Student: The target is the bacterial tRNA methyltransferase TrmO: MTNINFNPIGYIKSPFEKIEEIPPQSIYANDKKAIIEINQEYVDGLKGLDKLSHIIVLFYFNKSKDYSLITHTPWSKEKKGVFSTRSPRRPNAIGLSIVKLLKVTGNKVIIQGVDMLHGTPILDIKPYSKKLNP

The starting design is a 78-residue minibinder: MSWIEKLSVDEAKKFIDLLFNQLRPLFKKKNKSAEDKKRIEEIFDMLQIAMKKLKDNGQKEDLFAYSRLYYYFYDAFQ

Co-folded model of the target and the binder:
Amino acid sequence: MTNINFNPIGYIKSPFEKIEEIPPQSIYANDKKAIIEINQEYVDGLKGLDKLSHIIVLFYFNKSKDYSLITHTPWSKEKKGVFSTRSPRRPNAIGLSIVKLLKVTGNKVIIQGVDMLHGTPILDIKPYSKKLNP
Amino acid sequence: MSWIEKLSVDEAKKFIDLLFNQLRPLFKKKNKSAEDKKRIEEIFDMLQIAMKKLKDNGQKEDLFAYSRLYYYFYDAFQ
Repeated sequence: MTNINFNPIGYIKSPFEKIEEIPPQSIYANDKKAIIEINQEYVDGLKGLDKLSHIIVLFYFNKSKDYSLITHTPWSKEKKGVFSTRSPRRPNAIGLSIVKLLKVTGNKVIIQGVDMLHGTPILDIKPYSKKLNP
Repeated sequence: MSWIEKLSVDEAKKFIDLLFNQLRPLFKKKNKSAEDKKRIEEIFDMLQIAMKKLKDNGQKEDLFAYSRLYYYFYDAFQ
């Protein structure tokens, strides 16, 4: 069986080095800015991104070490399969954030509404559209 | 149970903010006492009740953001 290996397309520079530095959402989380620095080999892939108001950022929870197939959501003690939750303790610790796109300049993608730790590896960026209604 | 279940949505959001702010100093400690661990567990229990309020009242954006922070702390506590 072939291993799947991801090469990050870039890394985030965020104001949050540690979990305890992330403010609660209702105070400042939506107004905090970060920069995704895209590796130069992928910069051409940013063409046209600046026309979007919001983007999907796929990243890796690089500090999560283990997983549990049975867990719970933050609003219930009910046991659920991990794929019915957003827990980072999943077999492939892929995270998803929808963020406001402020600017694209060179290899820098400037975003707002940041909930990722500094240095988090970025795997992919996709346009966000409510029209694709999942 | 719970006076938390009787909070308005806005009051619940303020309470969730307070609870996360109480977690921060506990998670800065290198060595947590048994009392610290019990307090952390109590805070998680209260968070679940307050976040259920947001869930039941369609507060999807705030719920997503609070959920990310909840999981960060919960995962670090395990």

Where do they meet?

Tutor: The binder's three helices face the target's I19 to Y28 stretch, its H72 to K77 and R86 to R89 loops, and a patch including F59, F61 and D115. All structures and binding effects here are model predictions, not experimental findings.

Student: Is binding worse or better with M51A, in the binder's second helix?

Tutor: Better, by prediction, so this becomes the running best. Methionine touches the target's P74 and W75; alanine keeps only W75. Binder Y66 leaves target P24 and gains a hydrogen bond to the P74 backbone, so the smaller residue may let this loop settle differently.

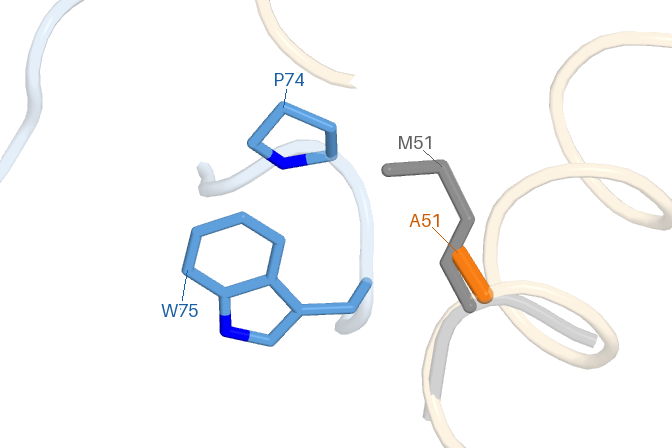
M51A beside target P74 and W75, with the old side chain gray, the new one orange and target residues blue. The close-ups each come from a single predicted structure, whose polar contacts are dashed; the description keeps to bonds found in a majority of the models.

Student: I'm thinking about L63I, in the third helix. Worth it?

Tutor: Not for binding; no real change is expected, and the running best stands. Both isomers rest against target W75, which apparently accepts either shape here.

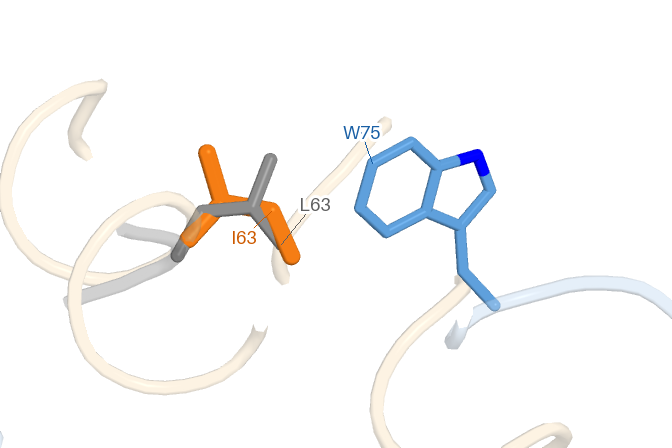
L63I beside target W75.

Student: True or false: relative to the running best, F73W in the third helix would favor binding.

Tutor: False; predicted binding is about the same, so phenylalanine stays. Either ring lies against target I19 and E20, and contacts gained and lost elsewhere may cancel out.

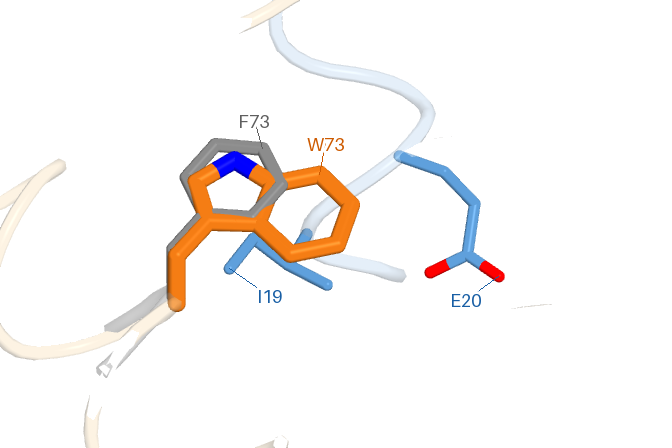
F73W with target I19 and E20.

Student: Is D62E, also in the third helix, better, worse or the same?

Tutor: About the same in the model, and it isn't kept. Glutamate adds one carbon but retains the charge and the contact with target Y28.

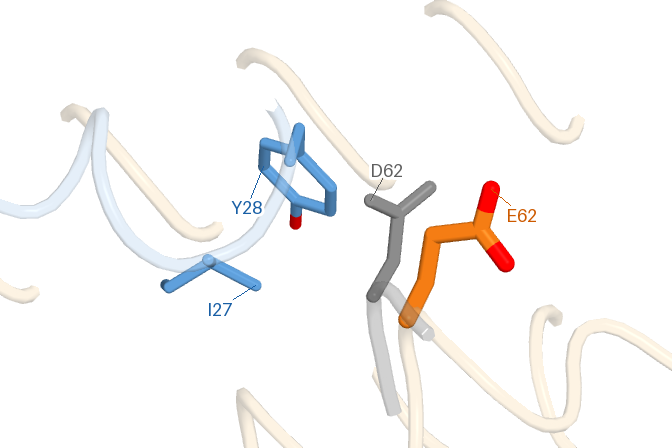
D62E near target I27 and Y28.

Student: After D17M, in the first helix, does binding go down?

Tutor: No, it is predicted to rise, and D17M joins M51A in the running best. Aspartate touches only target P24, whereas methionine also reaches Q25 and Y28. A flexible nonpolar chain plausibly suits those proline and tyrosine rings better than a short charged one. Nearby, the backbone of binder K13 gains a hydrogen bond to target Y28.

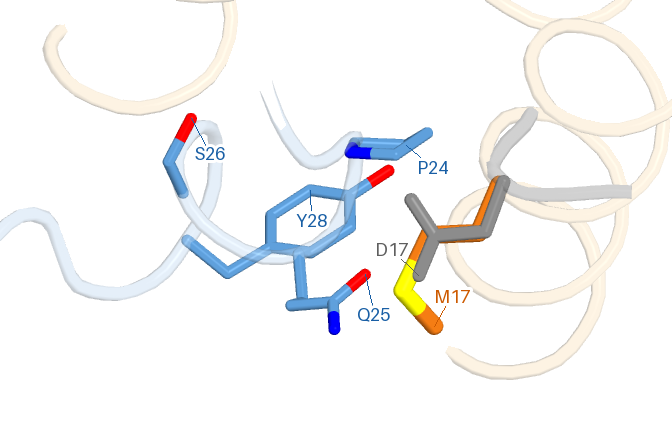
D17M with target P24, Q25, S26 and Y28.

Student: Is binding worse or better with F64L, in the third helix?

Tutor: Neither, as modelled, so F64 remains. Its ring lies against target R86, which leucine hardly reaches. That contact may contribute little, or shifts elsewhere may compensate.

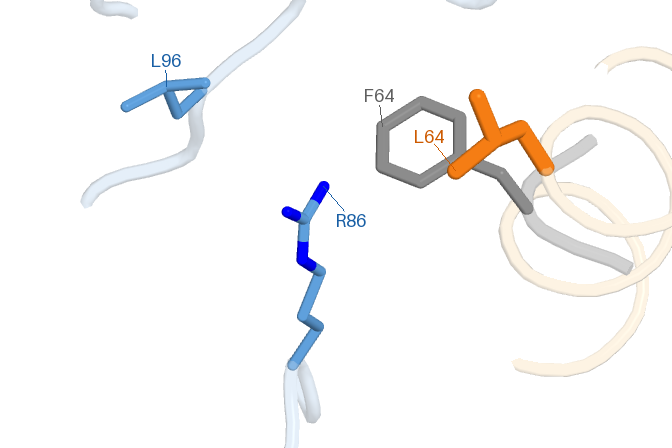
F64L near target R86 and L96.

Student: Would Q48F, in the second helix, be worth making?

Tutor: Probably not; binding is predicted to fall sharply. Glutamine touches target P74 and W75, and phenylalanine adds H72, S76 and K77. Those extra contacts don't explain the loss, though a rigid ring might crowd the loop or cover its polar groups.

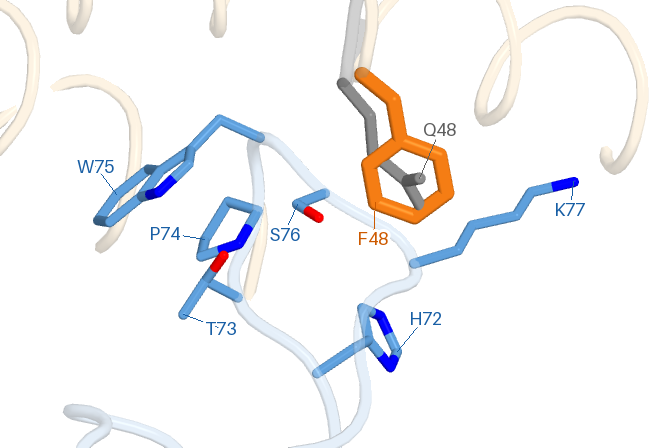
Q48F along the target loop from H72 to K77.

Student: True or false: Y66F, in the third helix, would favor binding.

Tutor: False; it is expected to disfavor binding strongly. Phenylalanine still touches target P74, but loses I27 and the hydrogen bond to the P74 backbone. Since only a hydroxyl is removed, that bond probably matters.

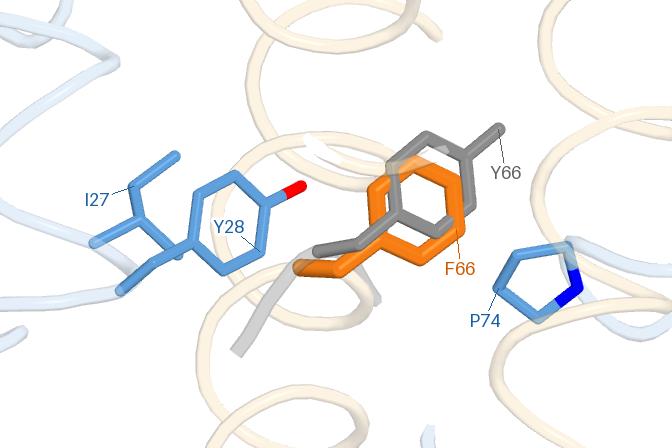
Y66F with target I27, Y28 and P74.

Student: Is Y72W, in that same helix, better, worse or the same as the running best?

Tutor: Far worse, by prediction. Tyrosine fits among target I19, I22, F61 and L117 and hydrogen-bonds to the D115 backbone. Tryptophan retains only I19 and L117, suggesting that its double ring fits this hydrophobic patch poorly.

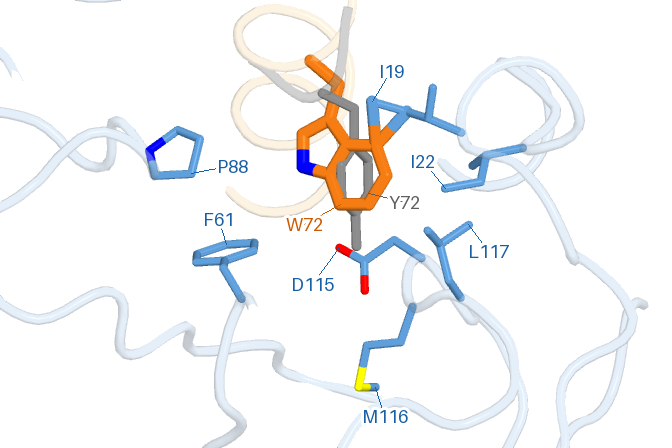
Y72W among target I19, I22, F61, D115 and L117.

Student: Does binding drop after R24K, in the first helix?

Tutor: No, computed binding stays about level, and arginine is retained. Lysine, also long and positive, reproduces the hydrogen bond to the target's E20 backbone and the contacts with E20 and P24.

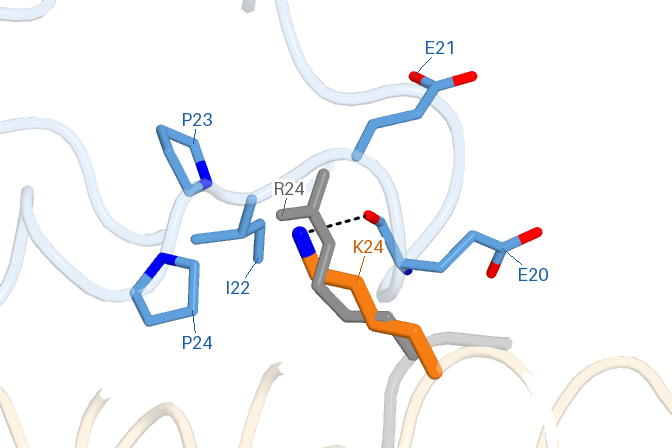
R24K beside target E20 through P24.

Student: Back in the second helix, is binding worse or better with A51G?

Tutor: Worse, in the model. Alanine's methyl group rests on target W75, while glycine only grazes P74 and W75. Losing that support may be costly, and glycine also tends to destabilize helices.

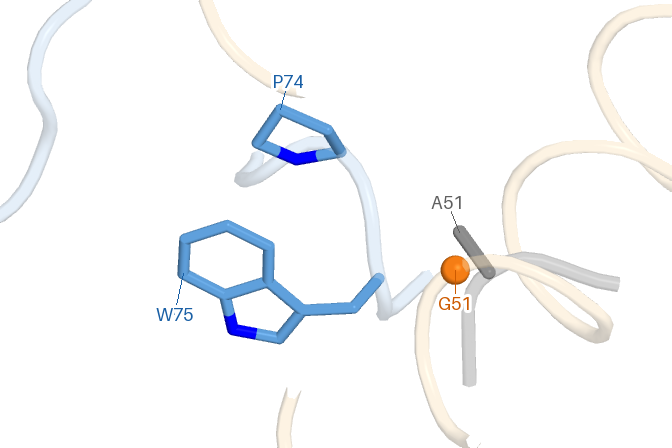
A51G beside target P74 and W75.

Student: What about L47F, one turn away? Worth it?

Tutor: Probably not; a large loss of binding is predicted. Leucine scarcely reaches target P74, and phenylalanine makes fuller contact. However, binder K13 loses target Y28 and binder M17 loses target Q25, so the added bulk may shift the first helix's seating.

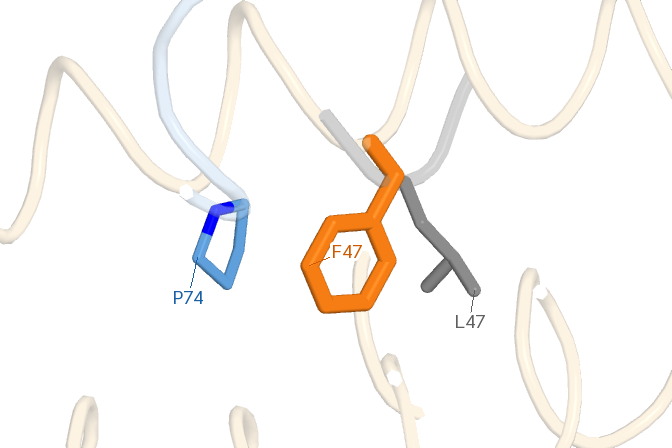
L47F beside target P74.

Student: True or false: the third-helix replacement R68Y would favor binding.

Tutor: False; predicted binding is far weaker. Arginine forms a salt bridge with target D115 and hydrogen bonds to S97 and the L96 backbone, while touching F59 and F61. Tyrosine meets F59, D115 and M116, with a hydrogen bond to the D115 backbone. A neutral ring apparently cannot replace the charged network.

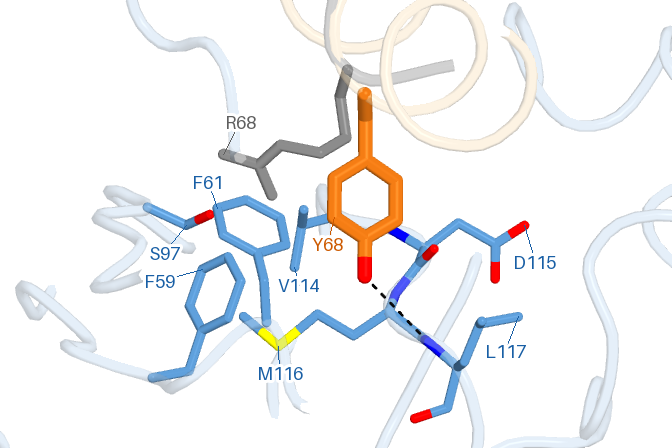
R68Y among target F59, F61, S97, D115 and M116.

Student: Is A51K better, worse or the same as the running best?

Tutor: Far worse, as computed. Alanine sits against target W75, but lysine yields no reliable model of the complex, so there are no new contacts to interpret. Poor accommodation of a long, charged chain is only a guess.

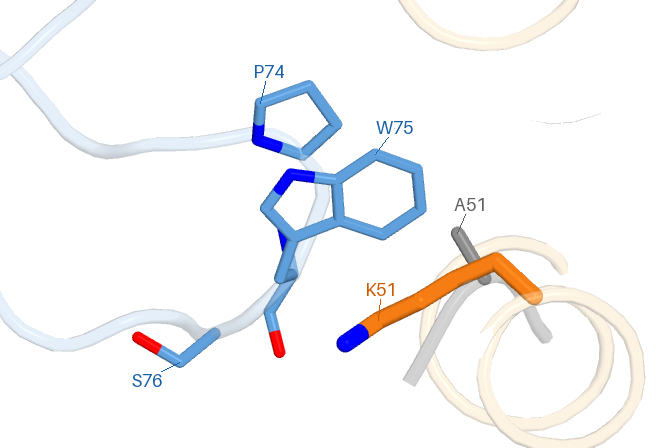
A51K near target P74, W75 and S76.

Student: After F73L, does binding go down?

Tutor: Yes, it is predicted to drop steeply. Phenylalanine contacts target I19 and E20; with leucine, the binder's placement is too uncertain to describe. Since tryptophan is tolerated, this position may need a broad aromatic face.

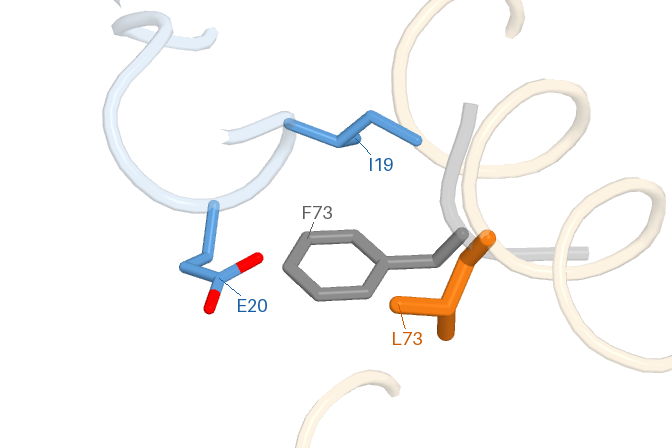
F73L near target I19 and E20.

Student: Is binding worse or better with A51V?

Tutor: Much worse, by prediction. Valine adds target P74 to alanine's W75 contact, yet binder K13 and M17 lose the same partners as in the L47F trial. Branching close to the backbone may push against the loop and displace the binder.

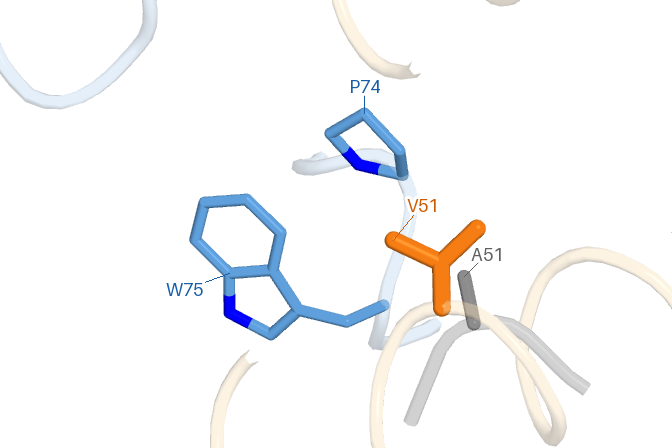
A51V beside target P74 and W75.

Student: I'm considering Y71W, in the third helix. Worth it?

Tutor: Probably, yes. A gain in binding is predicted, and it enters the running best. Tryptophan keeps tyrosine's contacts with target P74, R86, S87 and P88, and trades a hydrogen bond to the H72 backbone for packing against that residue. The larger ring may fill the space between the two loops better, even though binder Y72 loses its bond to the target's D115 backbone.

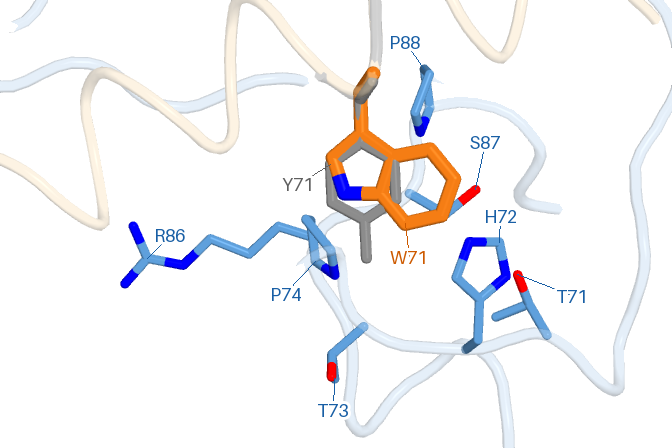
Y71W among target H72, P74, R86, S87 and P88.

Student: Which design is best overall?

Tutor: The one carrying D17M+M51A+Y71W, with a confidently modelled interface and far better predicted binding than the start: MSWIEKLSVDEAKKFIMLLFNQLRPLFKKKNKSAEDKKRIEEIFDMLQIAAKKLKDNGQKEDLFAYSRLYWYFYDAFQ

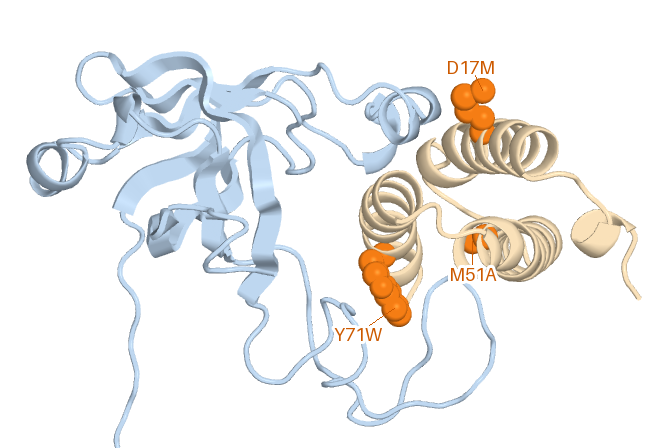
The final complex, with the target pale blue, the binder pale orange and the side chains of D17M+M51A+Y71W as orange spheres.

Student: So what does this target want from a binder?

Tutor: The predictions favor an interface carried by the binder's third helix: arginine at 68 for target D115, S97 and L96, tyrosine at 66 for the P74 backbone, tryptophan at 71 between the loops, tyrosine at 72 in the hydrophobic patch, and an aromatic ring at 73. On the first helix, they prefer methionine to aspartate at 17, facing target P24, Q25 and Y28. Binder positions 24, 62, 63 and 64 tolerate the similar residues tried, without gain.

Beside target P74 and W75, they favor alanine at binder position 51 over glycine or the larger residues tried, and disfavor phenylalanine at 47 or 48. For predicted binding, avoid adding second-helix bulk against that loop, even when it brings more contacts, and avoid sacrificing the polar groups of binder Y66 and R68.